# A minibinder against an Erysipelothrix GNAT acetyltransferase

The starting design is a 71-residue minibinder that is modelled with its β-sheet lying against a GNAT family acetyltransferase from Erysipelothrix. All structures and effects on binding described here come from a predictive model's assessment of the interface, and none is measured.

Target sequence: MIRLATPDDLEAIRLIASITWKEAYKDLIPLDIINRFIEDAYSPTVLERRIETTKFMVAVQDDYIVGFANYEIRDNDLYIVALYVLPTHQRAGVGSELLSFIEASVPDTINQAYVDVENGNVSAETFYKKYGFVQKICIPDTLYGYPLKTLRMVYEVKR

Starting design: MKFKIDDYDVEIISDDDAALITLTEGDRVKGWLLLRRNKDGSFKIIAKGNKDPSEEARKALEKAVEILKQQ

Structure prediction before any mutation:
Amino acid sequence: MIRLATPDDLEAIRLIASITWKEAYKDLIPLDIINRFIEDAYSPTVLERRIETTKFMVAVQDDYIVGFANYEIRDNDLYIVALYVLPTHQRAGVGSELLSFIEASVPDTINQAYVDVENGNVSAETFYKKYGFVQKICIPDTLYGYPLKTLRMVYEVKR
Amino acid sequence: MKFKIDDYDVEIISDDDAALITLTEGDRVKGWLLLRRNKDGSFKIIAKGNKDPSEEARKALEKAVEILKQQ
Repeated sequence: MIRLATPDDLEAIRLIASITWKEAYKDLIPLDIINRFIEDAYSPTVLERRIETTKFMVAVQDDYIVGFANYEIRDNDLYIVALYVLPTHQRAGVGSELLSFIEASVPDTINQAYVDVENGNVSAETFYKKYGFVQKICIPDTLYGYPLKTLRMVYEVKR
Repeated sequence: MKFKIDDYDVEIISDDDAALITLTEGDRVKGWLLLRRNKDGSFKIIAKGNKDPSEEARKALEKAVEILKQQ
């Protein structure tokens, strides 16, 4: 089941983010940089603001949160800010359910969606490509001064 | 960290704040726990599945939690 997040969900969301980021990026990004990102983006205070200022949803299975996503509308495009699913539920269709829910939630005037993925995150690239995203551009970027490349992928929203 | 308890393959992914314990038998997930690590070294279960695990799986999860606590 997909529903909007509430303040009672903050702790589960933070722990899912922490586990999934470390699993996805342990071989790509230094651990201290990963830890800094989780503290800055998923601290209780910041996460509470993100739930209030963006569309934030959770995937629930057997009364427990197993994944989450949030999105924004930027310049009349749909931006997937984050989408993470516990390793135990990857390949169970939870990520596709989150995306499908988001697509159904946006106004009919929105025709494109995009997501930014750190280059080298093969699992994320494969997931988004299978859903119908295509690579648009890959540009140099940094995370707390650590050099990386950001892959922007784009999807034409189907009506 | 990977090891066996009975016929289960057990994986623990953990850091200073969180742990995920997963039991598998072959390719099937038979149980899992998401735990918060407290400052005093104790853990709190934040999420879990399967909803009704077998007695064997429940006992294996309990053993895995004890192993996690001794790190």

Binder residues I13, A18, L20, L34 and I46 cover a helical surface of the target around L15 and I19. The binder's L20, T22 and W32 meet the target loop from L86 to H89, while A47 and K48 on binder strand 5 rest against the target's Y64. Salt bridges join binder D15, D17 and R36 to target K22, R14 and E11, respectively. Each mutant is compared with the parent sequence, meaning the best design up to that point.

## The target helix around L15 and I19

A18L enlarges an alanine on binder strand 3 that touches the target's L15 and I19. The mutation is predicted to weaken binding and is not kept. The mutant cannot be placed on the target with confidence, so its contacts are unknown, but there may be too little room against the helix for leucine.

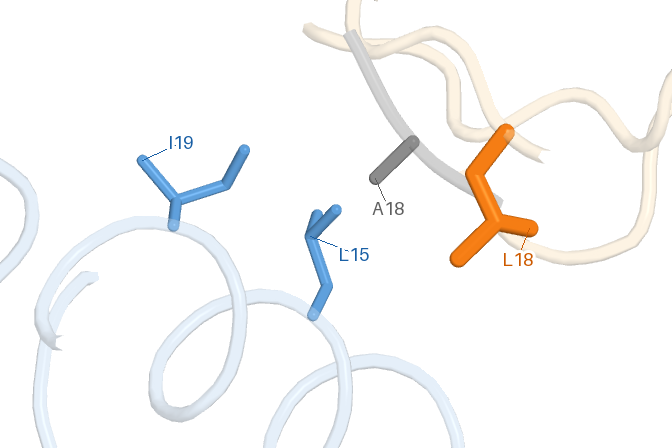
Binder mutation A18L beside target L15 and I19, with the old side chain in gray, the new one in orange and target residues in blue. Each close-up shows one of several predicted models, with close polar atoms joined by dashes; the text goes by what most predictions agree on, which may be fewer bonds.

The next mutant combines I13N and I46M. In the parent sequence, I13 on strand 2 lies against target I19, and I46 on strand 5 contacts target E11, A12 and L15. The pair is predicted to destabilize the complex, so both isoleucines stay. No reliable bound arrangement emerges. Asparagine puts a polar group at a hydrophobic contact and methionine is longer and more flexible than isoleucine, so either could be responsible.

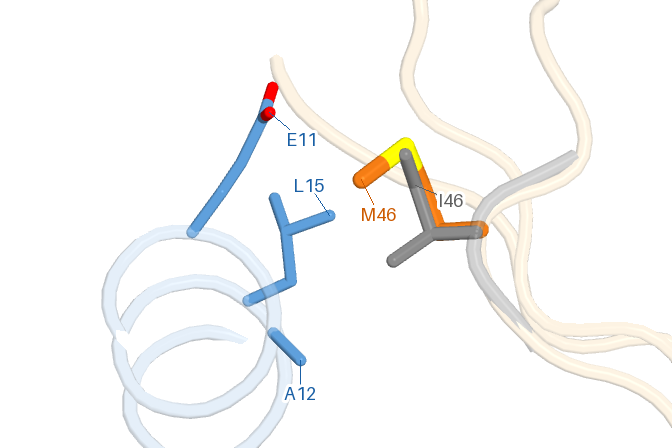
Binder mutation I46M with target E11, A12 and L15.

## Target Y64 and the neighboring helix

A47G removes the methyl group from a strand 5 residue that rests on the target's Y64. This is predicted to strengthen binding greatly, and G47 enters the parent sequence. The glycine only grazes Y64, so its own contacts do not explain the gain. One possibility is that removing the side chain, or freeing the backbone, lets the sheet settle better against the target.

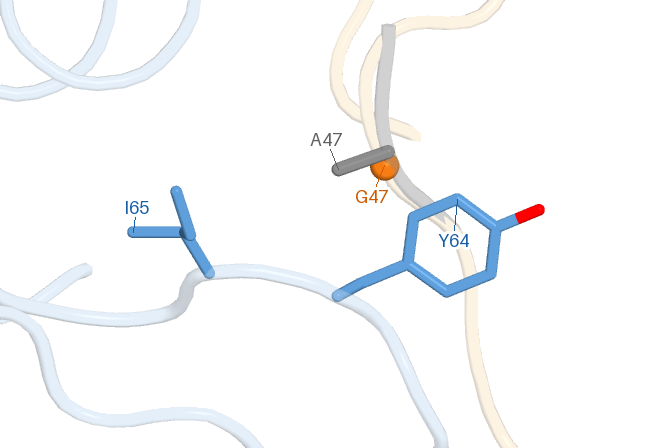
Binder mutation A47G near target Y64 and I65.

L34I and K48Y together alter a strand 4 leucine that contacts target L15 and a strand 5 lysine that lies along target Y64. They are predicted to destabilize the complex severely, and neither is carried forward. The binder's placement becomes uncertain. Branching close to the backbone at position 34 or a bulky ring at position 48 might disturb the fit, but this mutant cannot separate the two.

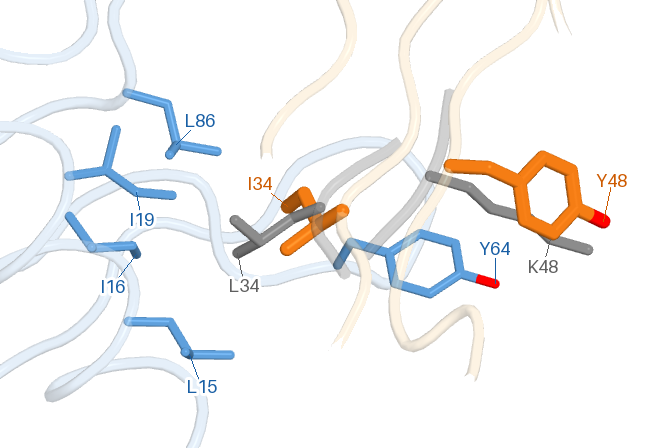
Binder mutations L34I and K48Y with target L15, I16, I19, Y64 and L86.

A18V puts a β-branched side chain where the binder's alanine meets target L15 and I19. It is predicted to weaken binding sharply, and A18 remains. Valine still touches both residues, but binder L20 loses target L86 and binder L34 loses target L15. The added bulk probably props the sheet away from the target, a reading that also fits A18L.

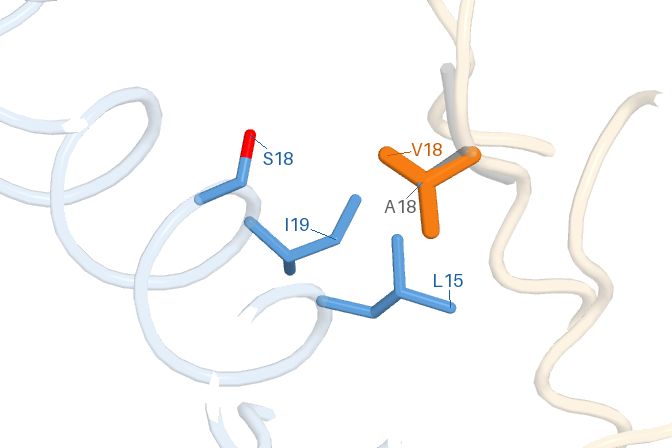
Binder mutation A18V with target L15, S18 and I19.

## The charged edge at target E11 and R14

R36Q replaces a strand 4 arginine that lies against the target's E11 and forms a salt bridge with it. The substitution is predicted to destabilize the complex, and the parent sequence keeps R36. Glutamine contacts target L15 and no longer engages E11. Its shorter, neutral side chain probably cannot make up for the lost charge pair.

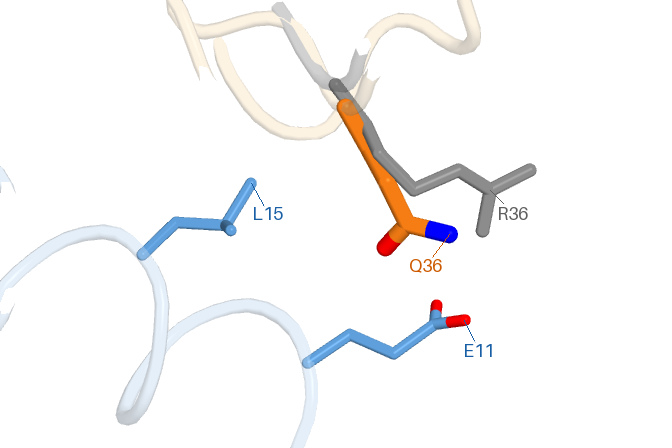
Binder mutation R36Q beside target E11 and L15.

Y8F and D17E are made together. The binder's Y8, on strand 2, has no consistent contact with the target, while its loop residue D17 forms a salt bridge with target R14. The combination is predicted to stabilize the complex, and both mutations are carried forward. F8 also lacks a consistent contact, whereas E17 keeps the salt bridge and adds packing against target R14 and L15. Glutamate's extra methylene is a plausible source of the gain, although neither mutation is tested alone.

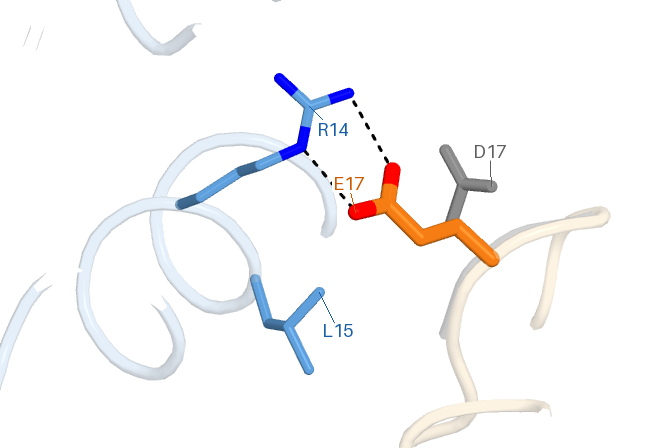
Binder mutation D17E with target R14 and L15.

## The central strands of the binder

I46V trims one carbon from the binder side chain that covers target E11, A12 and L15. Predicted binding is essentially unchanged, and I46 is retained. Valine reaches the same three residues, which suggests that the extra carbon of isoleucine contributes little.

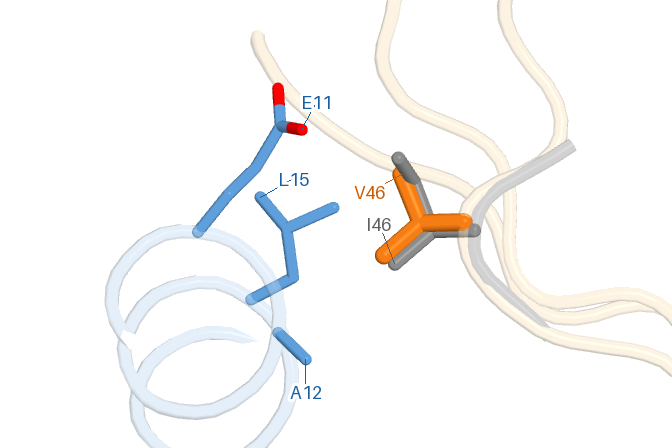
Binder mutation I46V against target E11, A12 and L15.

G47I introduces a branched hydrophobic side chain where the binder's glycine makes only glancing contact with target Y64. It is predicted to destabilize the complex strongly, so glycine stays. There is no dependable model of the bound mutant. Since glycine also outranks alanine here, a shortage of space is the likely explanation.

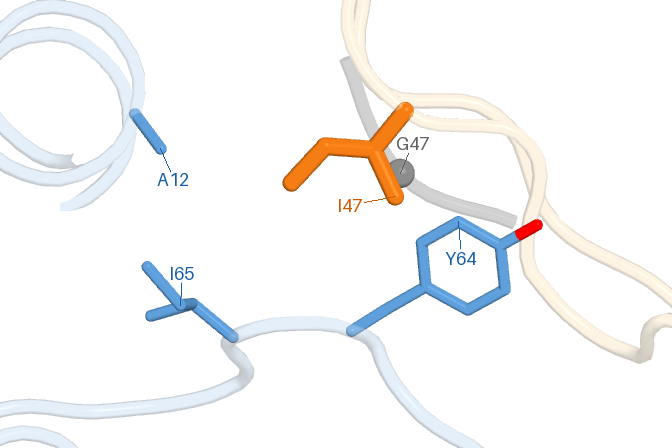
Binder mutation G47I with target A12, Y64 and I65.

L35M changes a strand 4 leucine that just brushes the target's L15. The complex is predicted to be about as stable as before, and the mutation is not adopted. Methionine is equally peripheral, and binder R36 loses a contact with target L15 at no evident cost. Position 35 seems to contribute little to the interface.

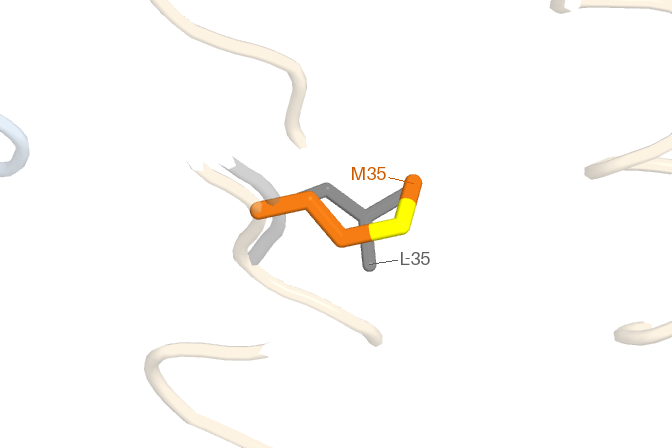
Binder mutation L35M, with no target residue near enough to be drawn.

L20I and L34V make two binder leucines β-branched. L20, on strand 3, spans target I19, L86, P87 and T88, and L34 touches target L15. Together the mutations are predicted to weaken binding greatly, and both leucines are kept. The bound position is too uncertain for contacts to be read. Both mutants with a β-branched residue at position 34 fare badly, which hints that leucine's shape matters, but each carries a second mutation that could be the cause.

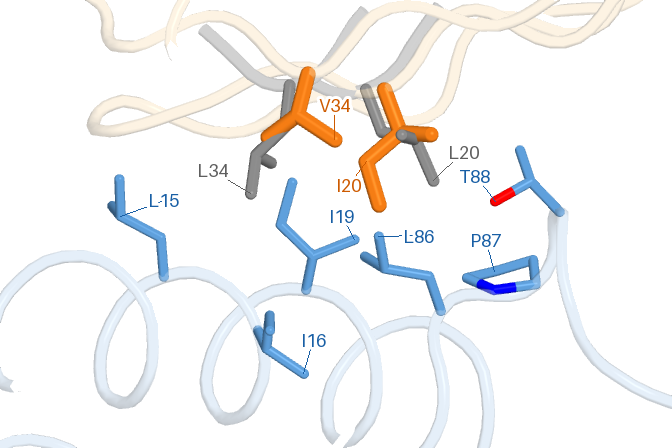
Binder mutations L20I and L34V among target L15, I16, I19, L86, P87 and T88.

I46R places a long, positively charged side chain where the binder's isoleucine meets target E11, A12 and L15. This is predicted to destabilize the complex by a wide margin and is set aside. The model finds no convincing way to seat the mutant. Arginine could in principle pair with E11, but the surface formed by A12 and L15 is nonpolar and probably suits a compact hydrophobic residue such as isoleucine or valine.

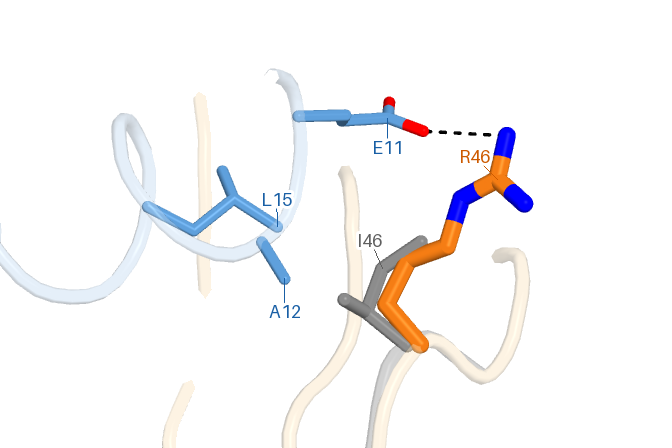
Binder mutation I46R with target E11, A12 and L15.

L20W puts an indole ring in place of the binder leucine lying between target I19 and the target loop residues L86, P87 and T88. The mutation is predicted to weaken binding severely, and L20 stays. Tryptophan touches all four residues, but binder I13 loses target I19, and binder D15 loses its hydrogen bond to target S18. As with A18V, a larger residue appears to keep its own contacts while displacing its neighbors.

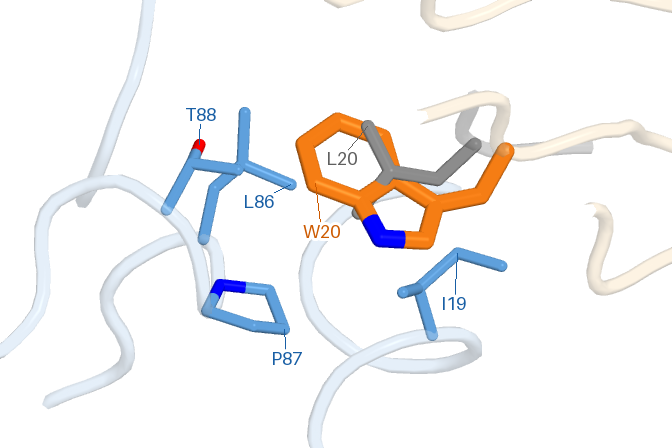
Binder mutation L20W with target I19, L86, P87 and T88.

## Binder strands 2 and 5

D15A removes the carboxylate from a strand 2 residue that, in the parent sequence, hydrogen bonds to the target's S18. It is predicted to strengthen binding, and A15 joins the parent sequence. Alanine nestles against target S18, I19 and K22, while binder E17 gives up its packing on target R14 but keeps the salt bridge. A carboxylate is costly to take out of water, so a small nonpolar group may suit this spot better even without the hydrogen bond.

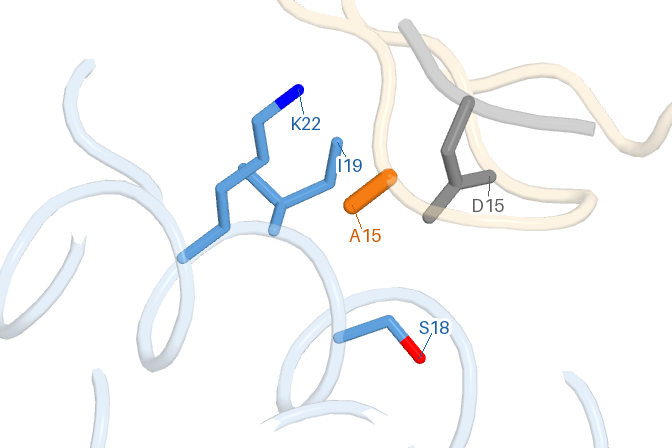
Binder mutation D15A beside target S18, I19 and K22.

I46V is made again, now alongside A15, shortening the isoleucine that contacts target E11, A12 and L15. It is predicted neither to stabilize nor to destabilize the complex appreciably, and the parent sequence stands. Valine again preserves all three contacts, so the tolerance holds in both backgrounds.

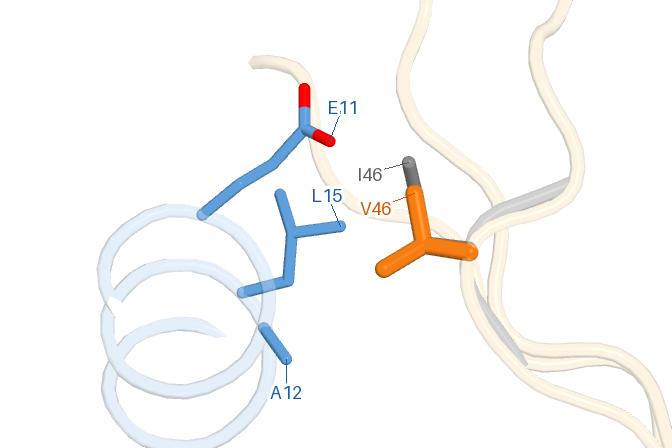
Binder mutation I46V with target E11, A12 and L15.

S14H replaces a strand 2 serine whose backbone hydrogen bonds to target K22. Binding is predicted to stay about the same, and S14 is kept. Histidine makes the same bond, presumably because a main-chain interaction depends little on the side chain.

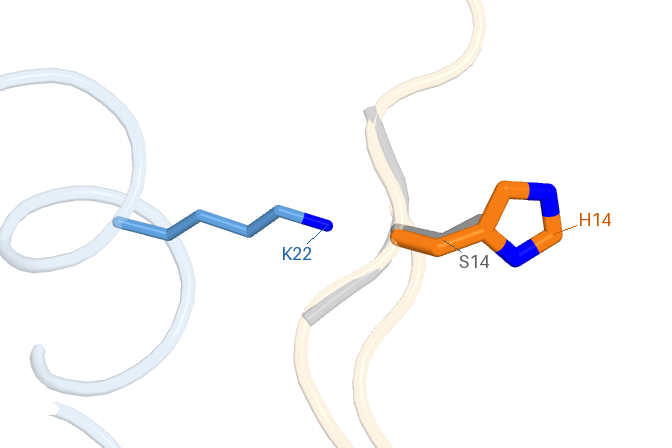
Binder mutation S14H next to target K22.

G47I is also repeated in the A15 background, at the glycine that lightly touches target Y64. It is predicted to weaken binding greatly, and G47 remains. This time the contacts can be read, with isoleucine lying against Y64. Binder E17 loses target L15, binder I46 loses target A12, and binder K44 loses a salt bridge to target E11.

Elsewhere in this mutant, binder D16 meets target N35, binder K51 pairs with target D63, and binder E17 comes close to the like-charged target E39. Such widespread changes suggest that the whole binder shifts to make room for the isoleucine.

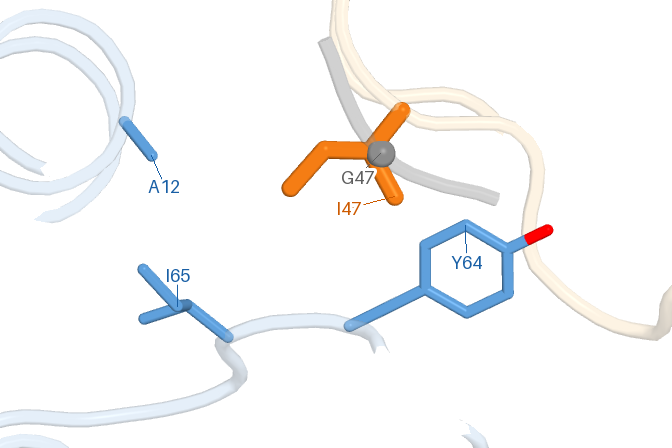
Binder mutation G47I near target A12, Y64 and I65.

I13V shortens a strand 2 isoleucine that now contacts target I19 and E23. The predicted stability of the complex hardly changes, and I13 is retained. Valine keeps both contacts, although binder L20 loses target T88. A slightly smaller hydrophobic residue seems sufficient here.

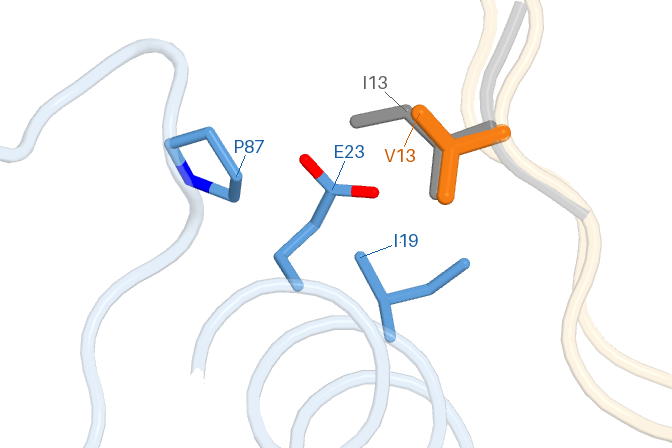
Binder mutation I13V with target I19, E23 and P87.

## The whole interface

The best design of the series carries Y8F, D15A, D17E and A47G. Together these mutations are predicted to strengthen binding greatly over the starting design, and the interface is modelled with confidence.

Final design: MKFKIDDFDVEIISADEAALITLTEGDRVKGWLLLRRNKDGSFKIIGKGNKDPSEEARKALEKAVEILKQQ

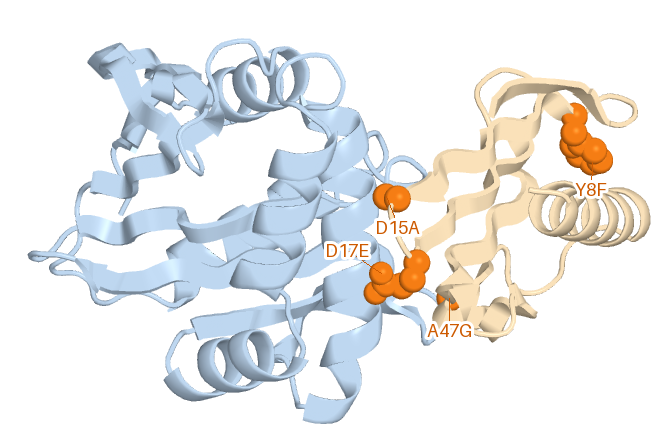
The final complex, with the target in pale blue, the binder in pale orange and the side chains that differ from the starting design as orange spheres.

The predictions favor a binder whose sheet lies close against the target's L15 and I19 and beside its Y64. That fit calls for small binder residues: glycine at 47, which gives the largest predicted gain, and alanine at 15 and 18. Around them, medium-sized hydrophobic residues carry the packing, with leucine at 20 and 34 and either isoleucine or valine at 13 and 46. The case for L34 rests only on double mutants. Binder W32 and T22 cover the target loop around T88, but neither is varied.

At the edge, the predictions favor complementary charges, with binder R36 facing target E11 and an acidic residue at binder position 17 facing target R14. The preference for glutamate there is seen only together with Y8F. Binder K44 and D16 add salt bridges to E11 and R14, respectively, in the final model. Binder positions 14 and 35 accept the substitutions tried.

The changes to avoid, according to the predictions, are added bulk at binder positions 18, 20 and 47, a long charged residue at 46, and loss of the positive charge at 36. A larger side chain can keep all of its local contacts and still cost the binder contacts elsewhere, so each mutation is best judged across the whole interface.